Researcher: The target is a DUF2141 domain-containing protein from Planctomycetota.

Target sequence: MAIFSLKDKEGWKNGSKILLLAGLLWSVFSFRLYANDIIVTVDRFTDIENKAPVRFSICNGNECHKKKDEGYAEIEAHLIEQKEYIRKYKIQNIAPGEYSLSAYHDLNNNGKLERSAVLGIPKEPIGFSALDIAKMQRYPKWDEVKFEVRKQETSVNVHLIQRFGL

Starting minibinder sequence: VINDTLRELLEDFIEFNRWNNPGGDSPQSIRLSNAERAAREMVAALEAGGDEAALRAQLADIARGLIDDHPELFTEQDLALLRKLVAAL

Backbone model:
Amino acid sequence: MAIFSLKDKEGWKNGSKILLLAGLLWSVFSFRLYANDIIVTVDRFTDIENKAPVRFSICNGNECHKKKDEGYAEIEAHLIEQKEYIRKYKIQNIAPGEYSLSAYHDLNNNGKLERSAVLGIPKEPIGFSALDIAKMQRYPKWDEVKFEVRKQETSVNVHLIQRFGL
Amino acid sequence: VINDTLRELLEDFIEFNRWNNPGGDSPQSIRLSNAERAAREMVAALEAGGDEAALRAQLADIARGLIDDHPELFTEQDLALLRKLVAAL
Repeated sequence: MAIFSLKDKEGWKNGSKILLLAGLLWSVFSFRLYANDIIVTVDRFTDIENKAPVRFSICNGNECHKKKDEGYAEIEAHLIEQKEYIRKYKIQNIAPGEYSLSAYHDLNNNGKLERSAVLGIPKEPIGFSALDIAKMQRYPKWDEVKFEVRKQETSVNVHLIQRFGL
Repeated sequence: VINDTLRELLEDFIEFNRWNNPGGDSPQSIRLSNAERAAREMVAALEAGGDEAALRAQLADIARGLIDDHPELFTEQDLALLRKLVAAL
């Protein structure tokens, strides 16, 4: 829809009200487009007694995935189920599209992935969405970790690992 | 004072090379695989009581080679980490 500029004094006041109403309608419409949820099942916890959260970041394409940490954006998730070796989290308000999730078990609950001092190697359990292998041999390719959000609710798995080849 | 042992630096370097390796038979993959293999051999030499100062110098030479000869294989963040490794050795 094309929005026409209304610049005269009376049109300015009416244009401002129209823009405010259009902004409100656009916000409601945009909220409906983001009504999809992702249910993430996380398993293979090595420290089951540590109840600290799993934290998630999201990426919507190969371009952001190739940038590793710099391409992924932190995203809020809510714990909805916890069993001994399995947790389920809900991520809300996701537009339809292709995504990948990265995750880590934030063992000290400091909001940061713990890393080695020099080379920055993860020292907490990490995982990616949809990755079938028990061990991560290399930084995974986009096609190995992507999943599609098409429905009101999409389920995806994340398998935690401590280190590559462990 | 950070006291990262040579063993820890070697193991981290092995993981760093695997993390950045695209896989397959590309020249990029071959160079990173060669650096990983060299680091695995240095771990074995260290376990056999090898000269740690010589192994530190060898690891630094490999890391400098990646920085100087093949910077295109890495992001700017990864290059900064490699330079940090060289400085720590």

Modeller: All structures and binding effects here are model predictions, so experiments might show something different.

Researcher: Would Asp12Trp, in the binder's first helix, be worth keeping?

Modeller: No, predicted binding falls sharply. Binder Asp12 hydrogen-bonds to target Ser116, rests against Leu119 and Ile121, and forms a salt bridge with Lys123. The mutant cannot be placed reliably on the target, so its contacts are unknown. A bulky, neutral indole may simply not suit this polar site.

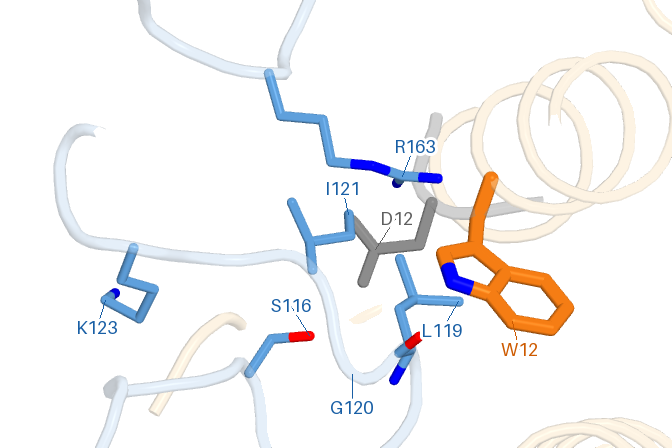
Asp12Trp, with the old side chain in gray, the new one in orange, and target residues including Ser116, Leu119, Ile121 and Lys123 in blue. These views use one predicted model apiece and draw its polar contacts as dashes; the discussion ignores those that don't recur across predictions.

Researcher: True or false: Trp19Leu and the running best, still the starting design, bind about equally?

Modeller: False; the mutant is predicted to bind worse. Late in the first helix, binder Trp19 spreads across target Lys68, Phe128, Met136, Arg138 and Tyr139. Leucine reaches only Met136, and binder Glu15 loses its salt bridge to target Arg163. Hydrophobicity alone apparently cannot replace the broad ring.

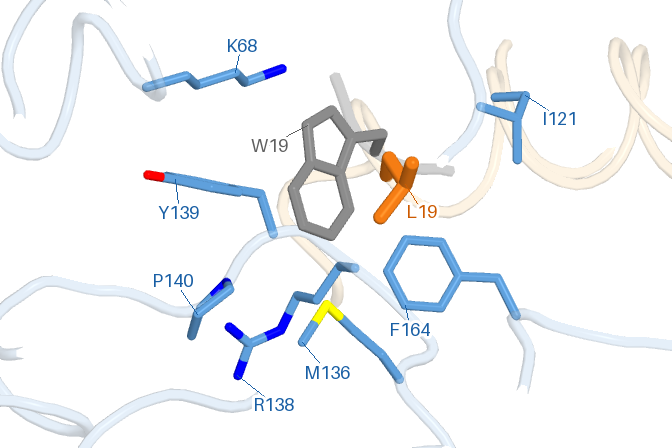
Trp19Leu, with target residues including Lys68, Met136, Arg138 and Tyr139.

Researcher: How does Asn20Tyr, next door, compare with the running best?

Modeller: It probably underperforms. Binder Asn20 hydrogen-bonds to target Lys68, whereas tyrosine only leans against it. Binder Asp78 also loses its salt bridge to that lysine, and binder Trp19 its contact with target Arg138. The lysine's charged tip seems better served by compact polar partners.

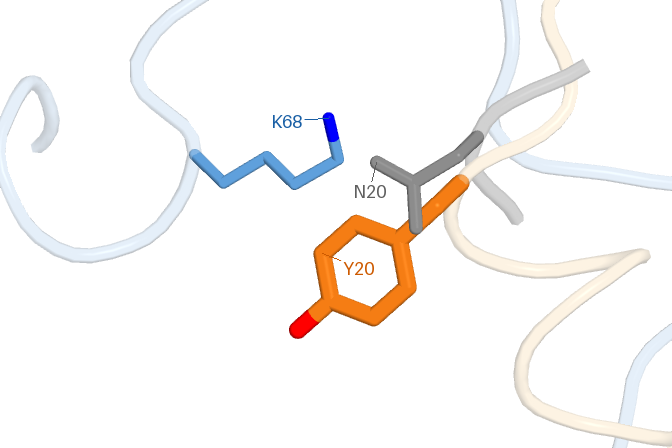
Asn20Tyr, with target Lys68.

Researcher: If Asp12Tyr were adopted, would it help binding?

Modeller: No, modelled binding is far worse. Tyrosine lies against target Ser116, Leu119 and Ile121, but gives up the Ser116 hydrogen bond and the Lys123 salt bridge. Binder Trp19 also parts from target Phe128. As with tryptophan, an aromatic ring looks a poor replacement for the carboxylate.

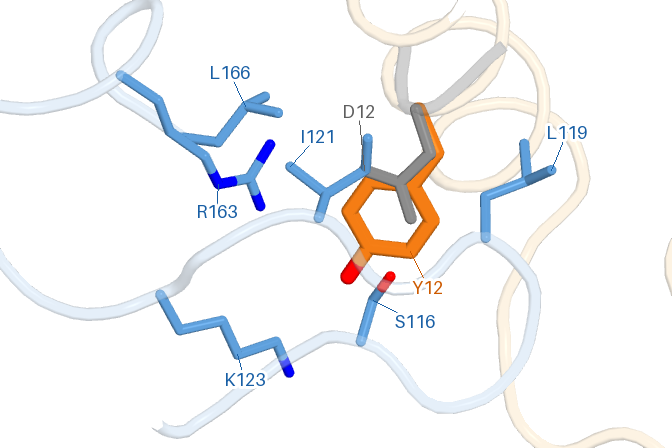
Asp12Tyr, with target residues including Ser116, Leu119, Ile121 and Lys123.

Researcher: Suppose I claim that Asp4Ile binds about as well as the running best. True or false?

Modeller: False; it is predicted to bind better and becomes the running best. In the binder's opening loop, Asp4 only grazes target Ala117 and Val118, while isoleucine settles against Val118. A nonpolar side chain plausibly suits that greasy patch better than a charge does.

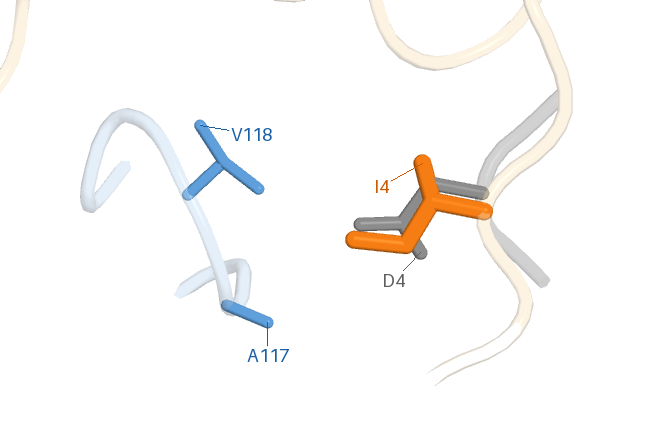
Asp4Ile, with target Ala117 and Val118.

Researcher: With Ile4 carried forward, how does Asn21Ala fare?

Modeller: It probably binds worse. Both side chains, in the loop after the binder's first helix, scarcely reach target Arg138. Elsewhere, target Arg163 switches its salt bridge from binder Glu15 to Asp12, and binder Glu15 and Arg18 gain hydrogen bonds to the backbone of target Phe164. Binder Trp19 loses target Phe128 and Arg138, so the cost may be indirect, through a shifted helix.

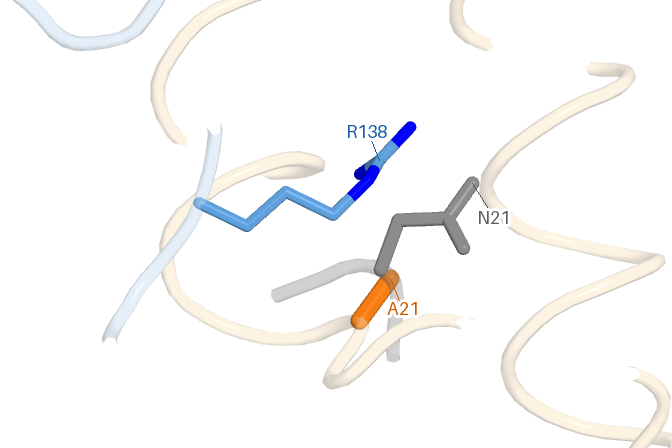
Asn21Ala, with target Arg138.

Researcher: Is Arg18Tyr, in the first helix, worth adopting?

Modeller: No, computed binding declines steeply. Binder Arg18 merely brushes target Gln137, Arg138 and Leu166, while tyrosine makes fuller contact with Gln137, Phe164 and Gly165. These contacts do not explain the loss.

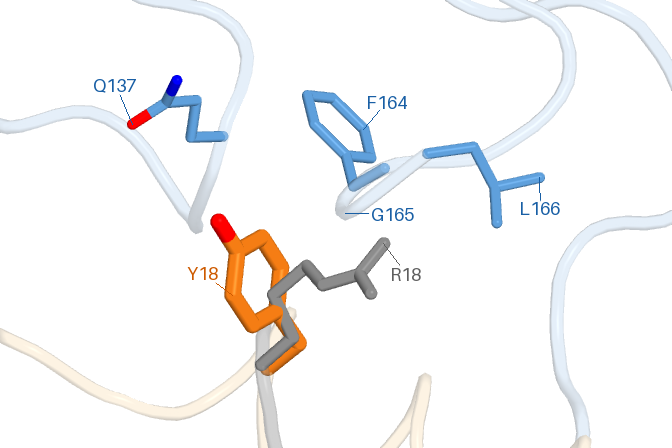
Arg18Tyr, with target Gln137, Phe164, Gly165 and Leu166.

Researcher: Glu15Ile, in the same helix, binds about as well as the running best: true or false?

Modeller: True, as predicted, so Glu15 stays. Glutamate lies against target Ile121 and Arg163 and pairs with the arginine's charge. Isoleucine loses that salt bridge but keeps the packing and adds target Phe164 and Leu166. Binder Asp12 picks up a bridge to Arg163, while binder Trp19 trades target Arg163 for Phe164. Gains and losses may cancel.

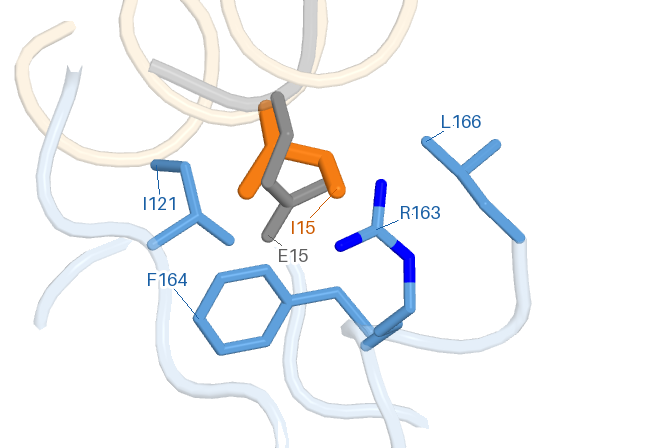
Glu15Ile, with target Ile121, Arg163, Phe164 and Leu166.

Researcher: Evaluate Ala88Leu, in the binder's fourth helix.

Modeller: It probably matches the running best, and is not kept. Alanine sits against target Val118, whereas leucine hardly meets it. The extra bulk seems to find no useful surface.

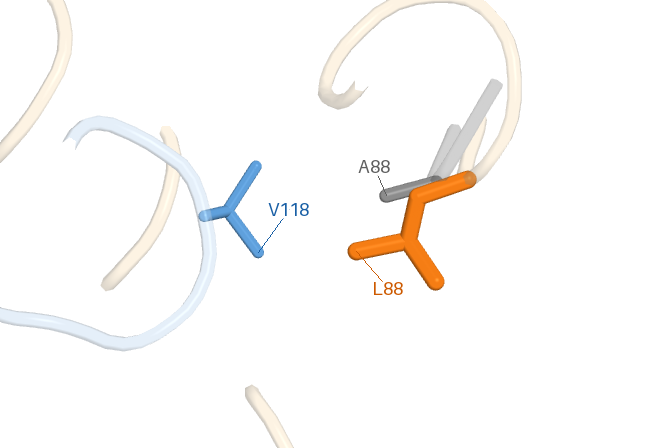
Ala88Leu, with target Val118.

Researcher: Would Asp12Glu be worth keeping?

Modeller: Yes, predicted binding improves, and it joins Ile4 in the running best. Glutamate preserves aspartate's hydrogen bond to target Ser116 and its contacts with Leu119 and Ile121. It adds packing against target Ser116, Val118 and Phe164, plus hydrogen bonds to the backbone of Val118 and Leu119, although binder Ala88 loses touch with Val118. The extra methylene likely lets the carboxylate reach the loop's backbone amides, which the aromatic substitutions are ill equipped to satisfy.

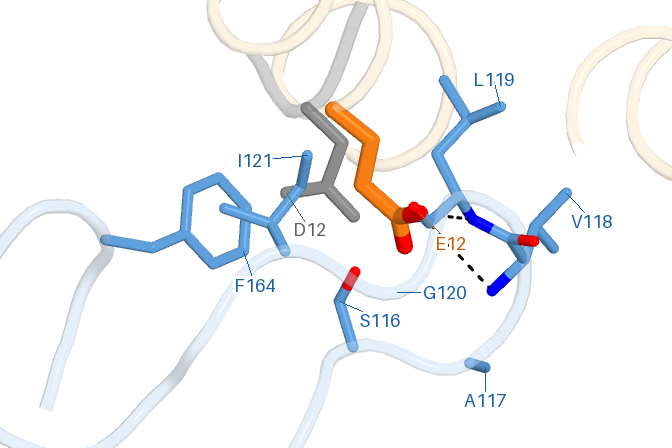
Asp12Glu, with target residues including Ser116, Val118, Leu119, Ile121 and Phe164.

Researcher: True or false: Glu11Met leaves binding about level with this running best?

Modeller: True in the predictions, and Glu11 is retained. Either side chain at this first-helix position only skims target Phe164, which may be why removing the charge matters little.

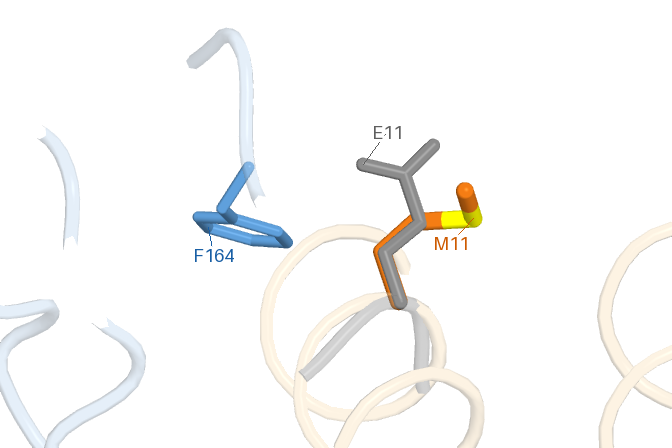
Glu11Met, with target Phe164.

Researcher: How does Glu15Ala affect the binder?

Modeller: It probably falls far below the running best. Alanine still touches target Ile121 but loses both the packing and the salt bridge with Arg163. Binder Trp19 shifts too, gaining target Met136 and Phe164 while losing Gln137, Pro140 and Arg163. Since isoleucine is tolerated, albeit alongside binder Asp12, position 15 seems to need enough bulk to reach target Arg163 more than it needs a charge.

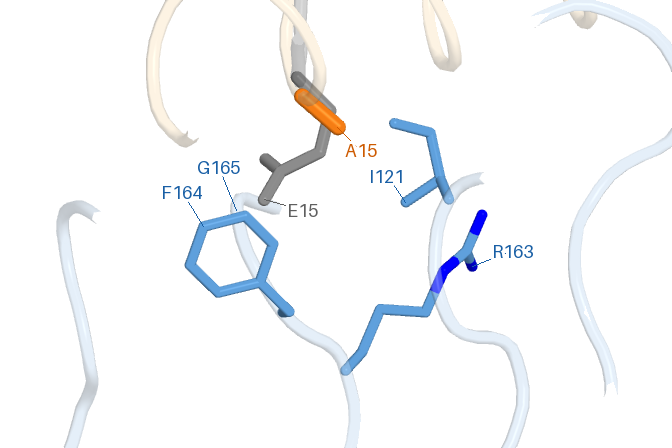
Glu15Ala, with target Ile121, Arg163, Phe164 and Gly165.

Researcher: Is there a binding benefit in adopting Val1Leu?

Modeller: Not especially; modelled binding barely changes, and Val1 stays. At the binder's N-terminus, valine rests on target Ala117, while leucine finds no lasting contact. The backbone of binder Pro22 gains a hydrogen bond to target Arg138, with no evident net benefit.

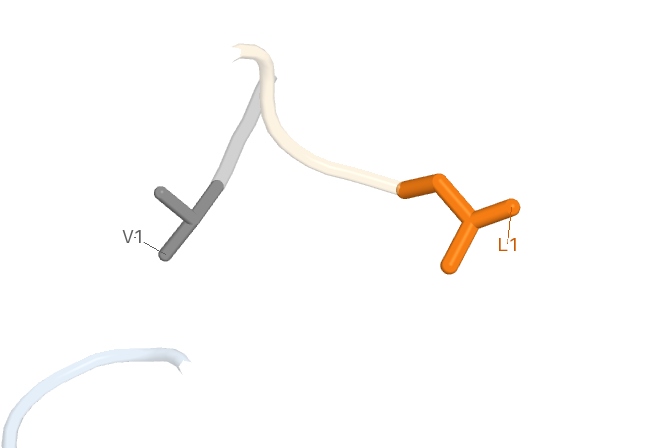
Val1Leu, with the old binder laid onto the new pose and no target residue near enough to draw.

Researcher: Glu11Gln and the running best bind about equally. Is that true?

Modeller: Yes, they are predicted to be about equal, so Glu11 remains. The amide, like the acid, makes only glancing contact with target Phe164. Together with methionine, it suggests a tolerant position at the interface's edge.

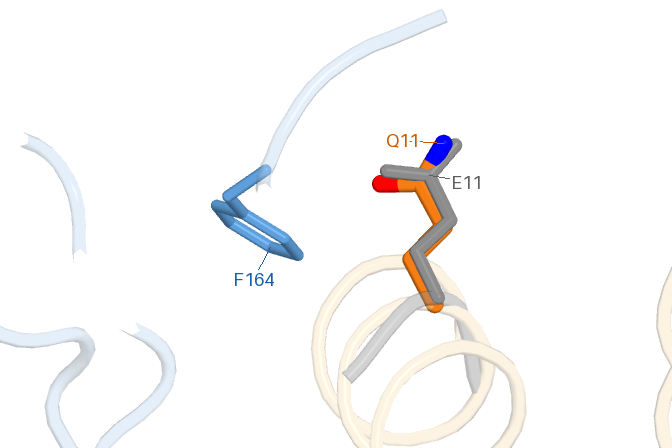
Glu11Gln, with target Phe164.

Researcher: How does Trp19Gln compare with the running best?

Modeller: It probably underperforms by a wide margin. Binder Trp19 here contacts target Ile126, Phe128, Gln137, Arg138, Tyr139, Pro140 and Arg163. Glutamine retains only the backbone-to-backbone hydrogen bond with Tyr139. As with leucine, the likely problem is losing the indole's large, flat surface.

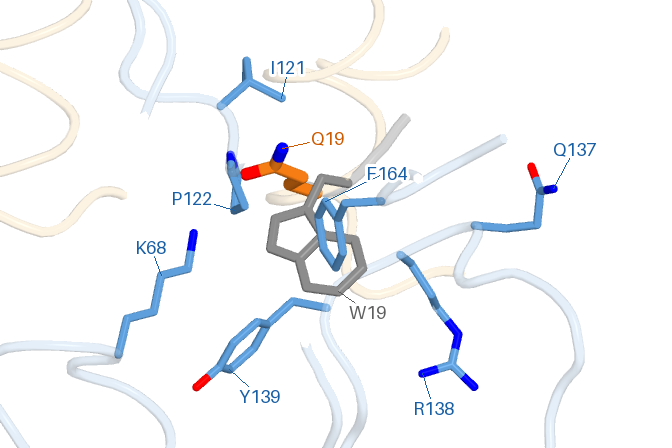
Trp19Gln, with target residues including Gln137, Arg138 and Tyr139.

Researcher: Would Val1Ser be worth carrying forward?

Modeller: Not particularly; expected binding is much the same, so valine stays. Serine gives up the contact with target Ala117 and makes no stable replacement. Leucine does likewise, suggesting that this terminal contact contributes little.

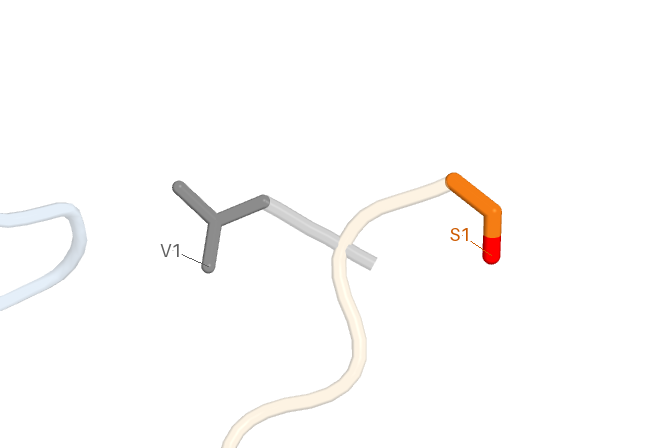
Val1Ser, with the old binder superimposed on the new pose and no target residue close enough to show.

Researcher: True or false: Phe13Leu, in the first helix, binds about as well as the running best?

Modeller: False; it is predicted to bind far worse, and Phe13 stays. Both side chains lie against target Leu119, so the contacts alone do not explain it. The larger ring may cover that leucine better or support the binder's own fold.

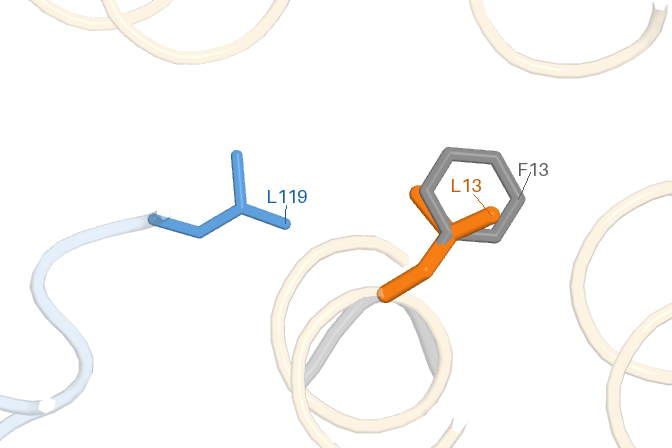
Phe13Leu, with target Leu119.

Researcher: Which design comes out best overall?

Modeller: The one carrying Asp4Ile and Asp12Glu. It is predicted to bind far better than the start, with a confidently modelled interface in which binder Ile4 now rests on target Ala117.

Its sequence is: VINITLRELLEEFIEFNRWNNPGGDSPQSIRLSNAERAAREMVAALEAGGDEAALRAQLADIARGLIDDHPELFTEQDLALLRKLVAAL

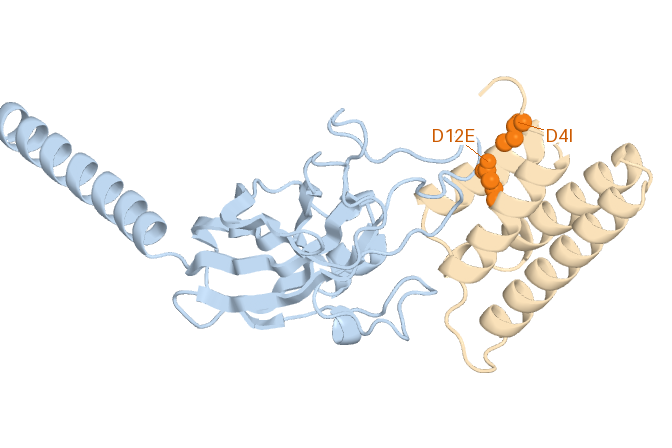
The final complex, with the target in pale blue, the binder in pale orange, and the Asp4Ile and Asp12Glu side chains as orange spheres.

Researcher: What does this target want from a binder?

Modeller: The predictions favor nonpolar cover for the target's Ala117, Val118 and Leu119, including isoleucine at binder position 4 and phenylalanine at 13. Binder Leu9, Phe16, Leu81, Lys84 and Leu85 also line that loop, though no substitution tests them. At position 12 they favor glutamate, which reaches both target Ser116 and the loop's backbone.

Further along the binder, they favor a substantial side chain at 15, such as glutamate or isoleucine, against target Ile121 and Arg163. They also favor tryptophan at 19 for the surface around target Phe128 and Tyr139, and asparagine at 20, which joins binder Asp78 in engaging target Lys68.

Binder positions 1, 11 and 88 tolerate the substitutions tried. The changes to avoid, on these predictions, are aromatics at 12, leucine at 13, alanine at 15 or 21, tyrosine at 18 or 20, and smaller side chains such as leucine or glutamine at 19.